# Minibinder mutations against a Bacteroidota HTH marR-type domain-containing protein

The target is an HTH marR-type domain-containing protein from Bacteroidota.

Target sequence: MIEQFSFDIQLIFAILNGKVSAAINRKLSRNFRQNGVDITPEQWTVLLFLWERDGVTQQELCNATFKDKPSMTRLIDNMERQHLVVRISDKKDRRTNLVHLTKTGRELEEKARFIANKTLKEALQGLTLEELKVSQDVLRKIFTNTKD

Starting binder sequence: SEAEESARILSEATKIAVKKFPDSYQEVLNQFFFNLADFRLKLRKRLLKALFEAVKELDGEHKKKYKEYIKEYLDFGIGFSTSEKKLIKEFLKE

Modelled complex:
Amino acid sequence: MIEQFSFDIQLIFAILNGKVSAAINRKLSRNFRQNGVDITPEQWTVLLFLWERDGVTQQELCNATFKDKPSMTRLIDNMERQHLVVRISDKKDRRTNLVHLTKTGRELEEKARFIANKTLKEALQGLTLEELKVSQDVLRKIFTNTKD
Amino acid sequence: SEAEESARILSEATKIAVKKFPDSYQEVLNQFFFNLADFRLKLRKRLLKALFEAVKELDGEHKKKYKEYIKEYLDFGIGFSTSEKKLIKEFLKE
């Protein structure tokens, strides 16, 4: 009884989490496009990290975003072609490149945050801060259980 | 501009709400931060400063509760720029 009930709920929960993530990303992508901001939700995630901490390795970005190295490399290559970031040799280890924001990447922060904040306002309508905190704690526990 | 008039209205409504409903700090702050999403950085910082001025006028216990809940938004929310985070942190130290 308890195992069957738990199994059905776990499947529904996993499917719903995937749908929620996809729905938020679609809305964010549409809102960026409609406001002339040419970035994807994945690029947005990298920019969020870099706006807080510039000059990091690709491995640090992989760890922060939970992306594998080939995927991160393609993402950074695209962002570099868009002039949002540049790779610069690390002074301490010339074989290591650091990812830095360009002036364009830095200047995007205010507008991109505005668009994302409005998107989340729409997506999170009707939720309380307590509901959001509980939800975040739940997702962190699930991530900890599954990240390996 | 329309955005500046909207910010002025929110600022005045927030001042009144903080003074009139000091025990309802969660509802007042939830509404303030919800509406903050409608504004660009310059006006957002002006609104934050207006909120902080209103909270400073509260008695010590209500002021403490407002500051604690503002800290929860700072710690939880990802919607603040670096300069906004700095502004909030400076207020919380006071």

Every structure and binding outcome here comes from computation rather than experiment.

## T82K

The T82K candidate is predicted to bind more strongly than the starting design, and it becomes the incumbent. In binder helix 5, threonine only grazes target E52, and lysine grazes both W51 and E52. A positive charge near that glutamate may help, although such light contact does not establish the cause.

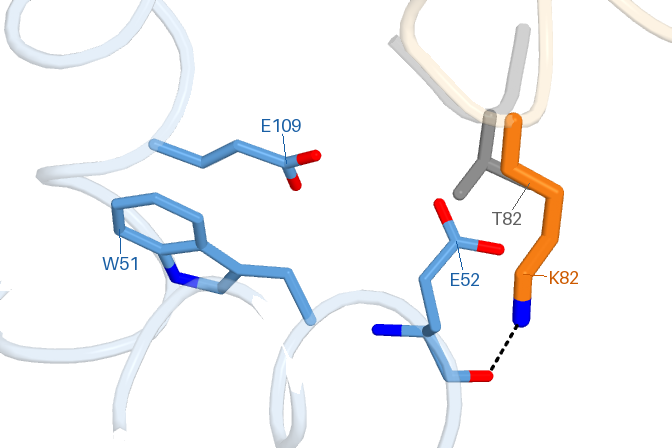
T82K beside target W51, E52 and E109, with the old side chain gray, the new one orange and target residues blue. The close-ups each come from a single predicted structure, whose polar contacts are dashed; the discussion ignores those that don't recur across predictions.

## D38Y

For D38Y, the predicted change in binding is a large decrease, so the incumbent stays. D38, in binder helix 2, lies against target K121 and forms a salt bridge with it. The tyrosine candidate has no reliable docked arrangement. Losing the charge pair, adding a bulky ring, or both could be responsible.

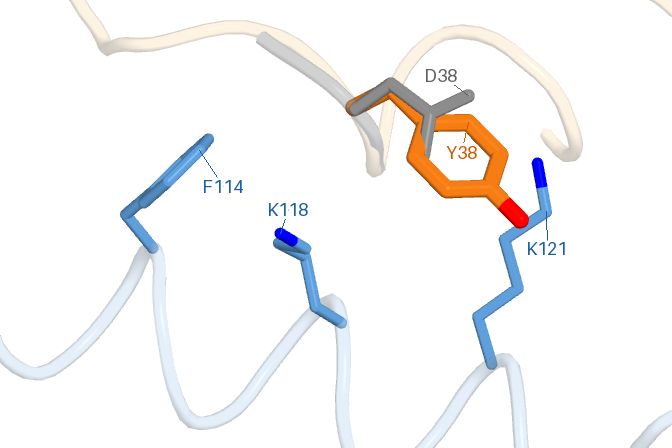
D38Y with target F114, K118 and K121.

## Y73F

In silico, the affinity of Y73F is on par with the incumbent's, and the mutation is not kept. Either ring rests against target L129 from binder helix 4, which suggests that the tyrosine hydroxyl adds little to this hydrophobic contact.

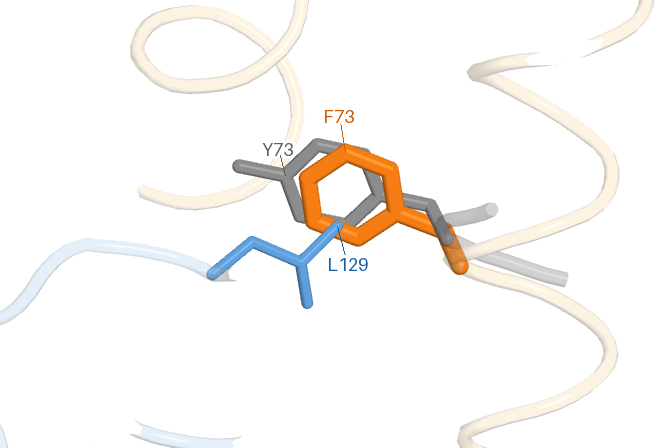
Y73F with target L129.

## R40E

R40E is expected to bind more weakly than the incumbent and is dropped. From a binder loop, R40 lies against target E110, K111 and F114 and forms a salt bridge with E110. Glutamate keeps the F114 contact but brings a negative charge close to E110, and the backbone hydrogen bond from binder L41 to E110 disappears. Turning attraction into repulsion probably explains the decline.

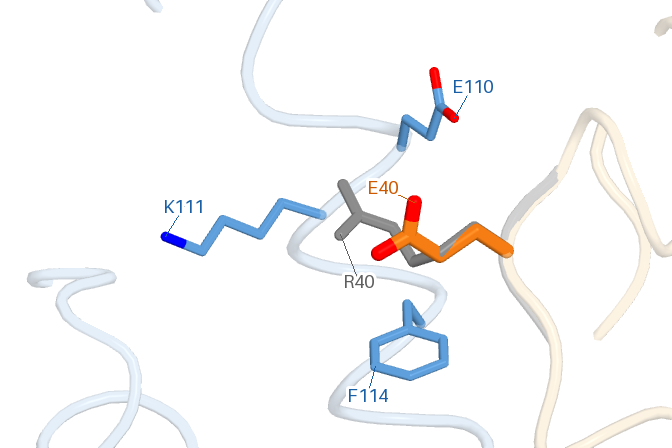
R40E with target E110, K111 and F114.

## A37D

Modelled binding falls sharply with A37D, and alanine stays. A37, in binder helix 2, sits against target N117 and K121. With aspartate, the complex cannot be placed with confidence. Despite the nearby lysine, the spot may be too tight or too enclosed for a larger, charged group.

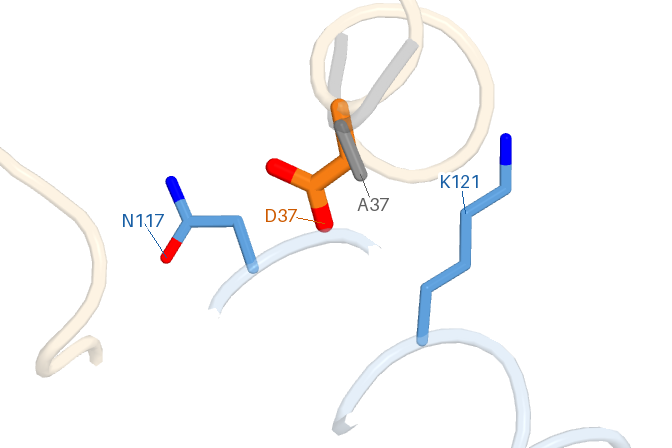
A37D with target N117 and K121.

## N30D

In silico, N30D improves affinity, making this candidate the incumbent. Both asparagine and aspartate only brush target L129 from binder helix 2. Nearby, binder F34 gains contact with target Q125 and loses its backbone hydrogen bond to K121. The helix may settle differently, but these contacts give no clear reason for the gain.

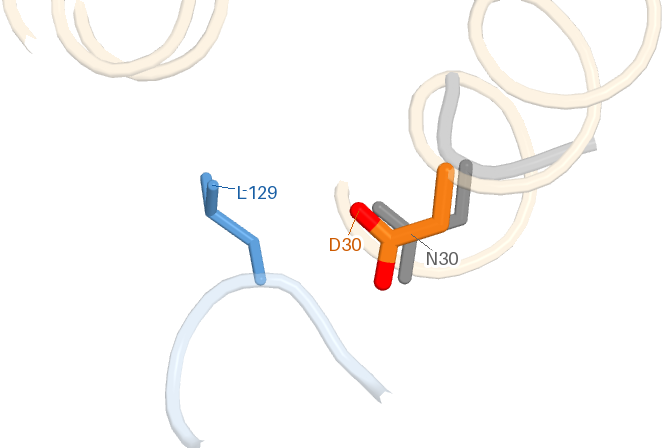
N30D with target L129.

## F76V

The F76V candidate is predicted to bind more tightly than the incumbent, which it replaces. In binder helix 4, phenylalanine lies across target L129, L132, K133 and Q136. Valine keeps L129 and K133 and makes a backbone hydrogen bond to Q136. Binder F34 regains its hydrogen bond to target K121 and leaves Q125, while binder D38 loses its packing against K121. A smaller hydrophobic side chain may let the backbone approach the target more closely.

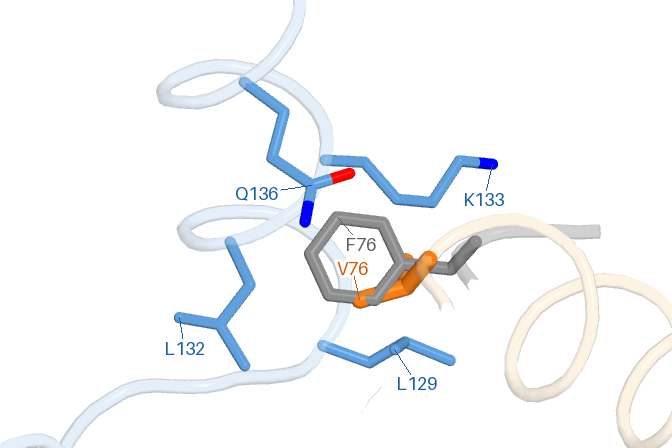
F76V with target L129, L132, K133 and Q136.

## E72Y

The predicted effect of E72Y is a large decrease in binding, and the incumbent stands. E72, in binder helix 4, forms a salt bridge with target K133. Tyrosine lies against the same lysine but cannot pair with its charge. That loss may contribute, as may a poor fit of the ring among its present neighbours.

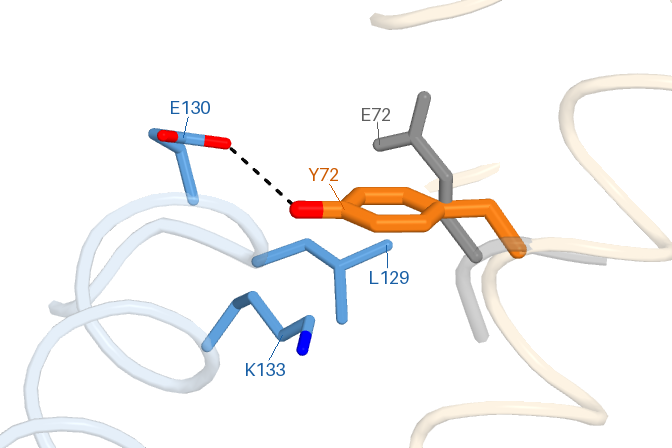
E72Y with target L129, E130 and K133.

## R40M, Y69I and K82H

With R40M, Y69I and K82H together, computed affinity declines, and none is kept. Methionine in the binder loop still touches target E110 and F114 but lacks arginine's salt bridge. In helix 4, isoleucine hardly reaches target L129, where Y69 makes firm contact. In helix 5, K82 rests on target E52 and hydrogen-bonds to its backbone, whereas histidine makes only a hydrogen bond to that residue. Each position gives something up, so no single mutation can be blamed.

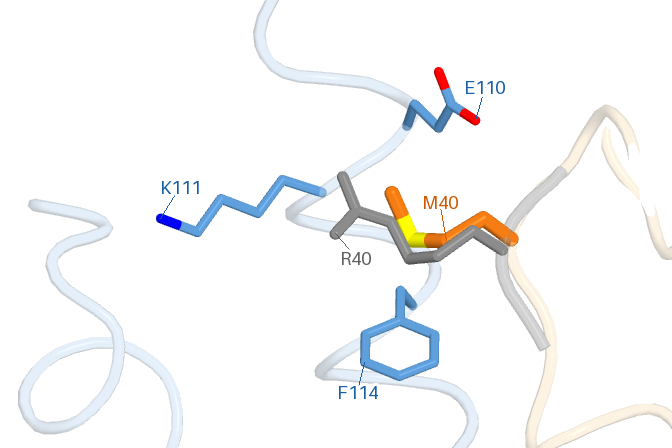
R40M with target E110, K111 and F114.

## L41V

L41V is expected to bind less well than the incumbent, so leucine stays. L41, in binder helix 3, touches target E110 and makes a backbone hydrogen bond to it. Valine keeps the contact, but both that bond and the salt bridge from binder R40 to E110 vanish. Valine branches close to the backbone and is less suited to helices, so it may shift this segment.

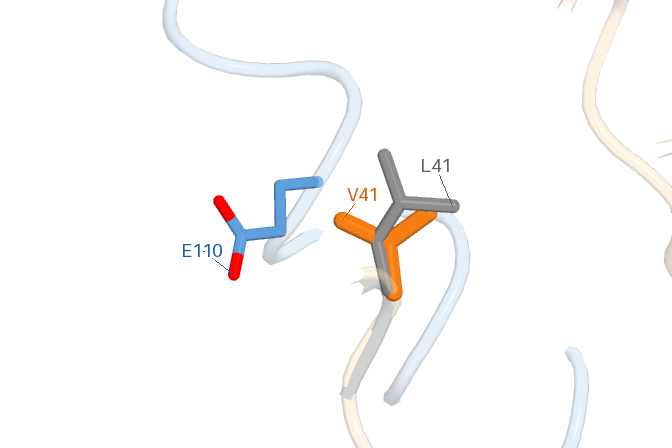
L41V with target E110.

## F34M

For F34M, no real change in binding is predicted, and the incumbent keeps phenylalanine. Both residues lie against target K121 from binder helix 2 and make the same backbone hydrogen bond to it. An aromatic ring seems unnecessary here.

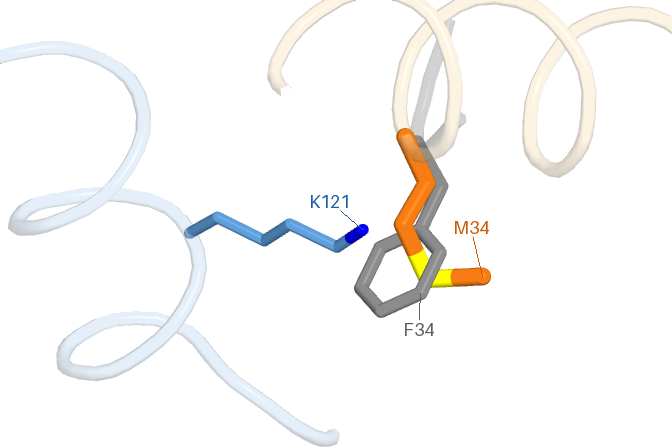
F34M with target K121.

## F34Y, R40Q and L41Q

In silico, combining F34Y, R40Q and L41Q lowers affinity, and the candidate is set aside. Tyrosine preserves the contacts that binder F34 makes with target K121. Q40 touches target F114 but loses both packing and the salt bridge at E110, while Q41 touches E110 without the backbone hydrogen bond. A looser hold on E110 is the likeliest cause, in line with R40E and L41V, although these mutations are not tested separately.

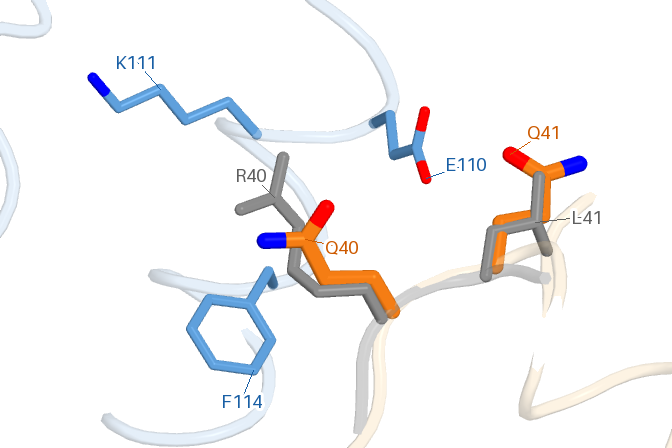
R40Q and L41Q with target E110, K111 and F114.

## Q26R, F34M and I78L

The candidate with Q26R, F34M and I78L is predicted to bind more strongly than the incumbent, and all three carry forward. In binder helix 2, neither glutamine nor arginine at 26 makes a lasting target contact, and M34 stays against target K121 without the backbone hydrogen bond. In a binder loop, L78 touches target L132 as isoleucine does. These contacts do not explain the gain. F34M alone is neutral, which points to the other mutations or to the combination.

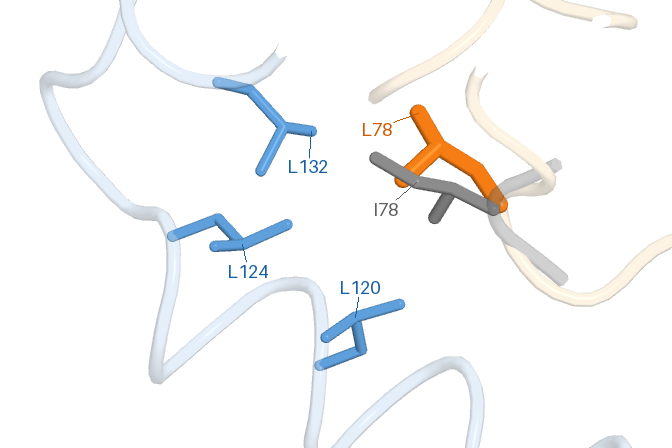
I78L with target L120, L124 and L132.

## F39H, E72K and F80A

For F39H, E72K and F80A together, predicted binding drops steeply, and the incumbent remains. In the binder loops, position 39 only skims target F114 with either side chain, and position 80 keeps its backbone hydrogen bond to target R113. E72 now merely brushes target L129 and K133, whereas K72 forms a salt bridge with E130.

Binder V76 gains packing on target Q136, but the backbone hydrogen bonds from binder L41 to E110 and from G79 to N117 are lost. The two phenylalanines may help shape their loops, though the damage cannot be assigned to one mutation.

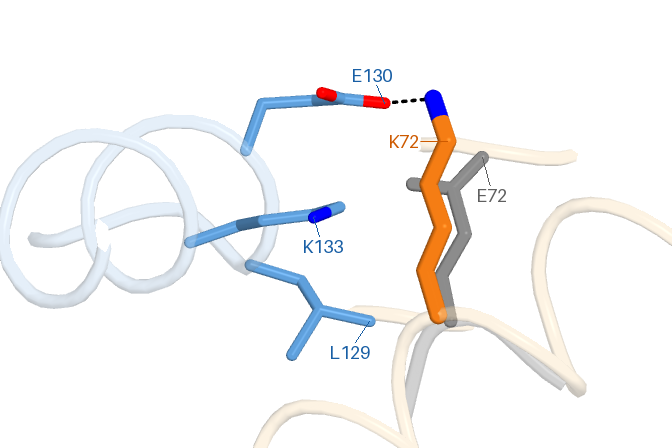
E72K with target L129, E130 and K133.

## E72Y on the current incumbent

In silico, E72Y on this background reduces affinity greatly and is not kept. The binder's glutamate only grazes target L129 and K133, while tyrosine settles against L129. With no steady salt bridge to lose this time, a poorly accommodated ring looks the likelier explanation.

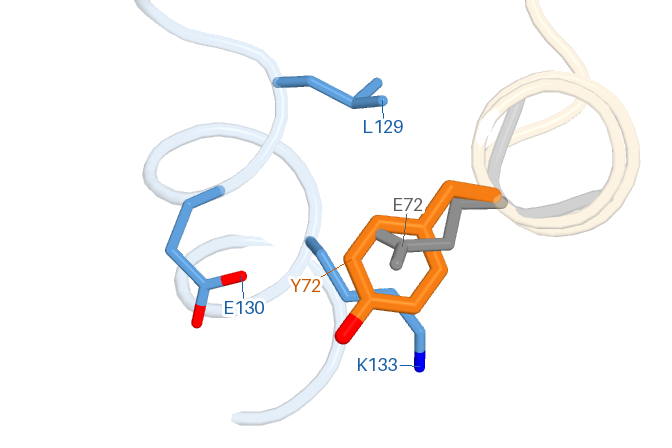
E72Y with target L129, E130 and K133.

## E72Y and Y73A

E72Y paired with Y73A is expected to bind more strongly than the incumbent, and the pair is adopted. Y72 lies against target E130 and K133, replacing glutamate's faint contacts, and A73 still touches L129. Binder D30 gains contact with target T128 and a hydrogen bond to the backbone of L129. Binder F33 also reaches L129, while V76 leaves it.

Only Y73A separates this candidate from the previous one, so it is what makes Y72 favorable in the model. Removing the ring at 73 plausibly relieves crowding and lets helices 2 and 4 close around L129. Y73A is not tested without E72Y.

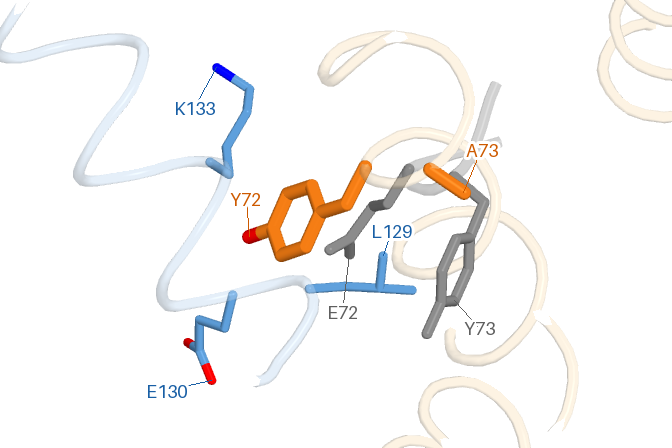
E72Y and Y73A with target L129, E130 and K133.

## Y69K

The modelled change for Y69K is a decrease in binding, so tyrosine stays. In binder helix 4, Y69 lies against target L129 and E130 and hydrogen-bonds to the E130 backbone. Lysine touches both residues and trades that bond for a salt bridge with E130.

Binder V76 gains packing on target Q136, but M34 loses L124, L78 loses L129, and G79 loses its backbone hydrogen bond to R113. The tyrosine may position the binder in a way that a flexible charge pair cannot.

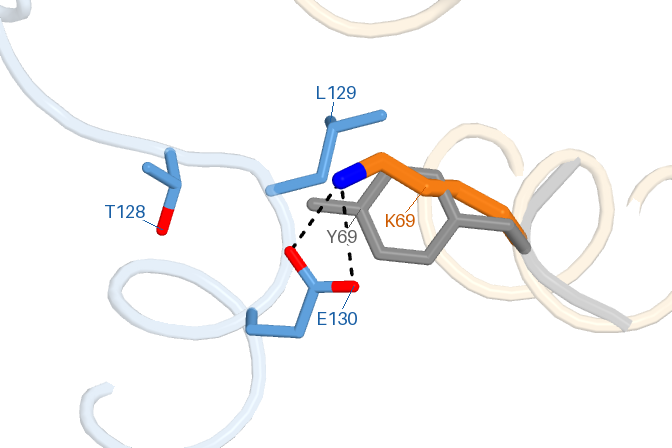
Y69K with target T128, L129 and E130.

## The resulting design

The best design overall is the E72Y and Y73A candidate, which also carries Q26R, N30D, F34M, F76V, I78L and T82K. It is predicted to bind far better than the starting design, with a confidently modelled interface.

Final binder sequence: SEAEESARILSEATKIAVKKFPDSYREVLDQFFMNLADFRLKLRKRLLKALFEAVKELDGEHKKKYKEYIKYALDVGLGFSKSEKKLIKEFLKE

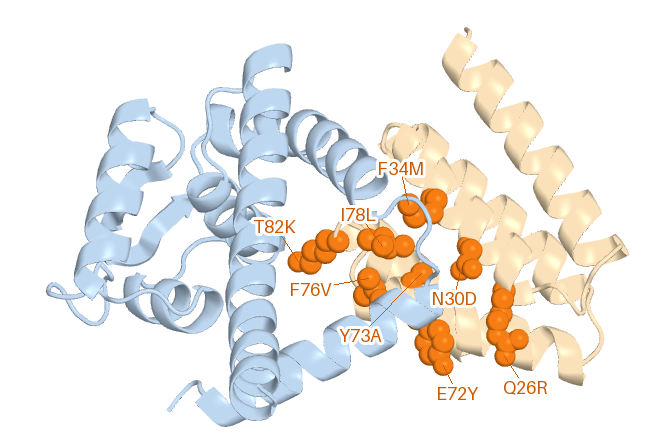
The whole final complex, with the target pale blue, the binder pale orange and side chains that differ from the start as orange spheres.

## What the predictions favor for this target

The predictions favor closely fitted hydrophobic packing around target L129, supplied by binder F33, Y69, A73 and L78. Beside these, M34 meets target L124 and V76 meets L132 and K133. Bulk needs careful placement: tyrosine is preferred to lysine at 69, valine to phenylalanine at 76, and tyrosine at 72 is favored only alongside alanine at 73.

At target N117 and K121, the models favor a small residue at binder 37 and an acid at 38. At target E110 and F114, they favor R40 and L41, even though the final model shows these packing without their earlier salt bridge and hydrogen bond.

Polar contacts complete the modelled interface. Binder R26 pairs with target E130, D30 bonds to the L129 backbone, and K82 and K85 engage E52. Backbone hydrogen bonds link binder positions 75 and 76 to target Q136, G79 to R113 and N117, and F80 to R113.

The predictions argue against aspartate at binder 37, tyrosine at 38, an acid at 40, valine at 41 and adjacent tyrosines at 72 and 73. A new salt bridge is not enough reason to keep a mutation: both candidates that add a lysine paired with target E130 lose contacts elsewhere and are predicted to bind more weakly.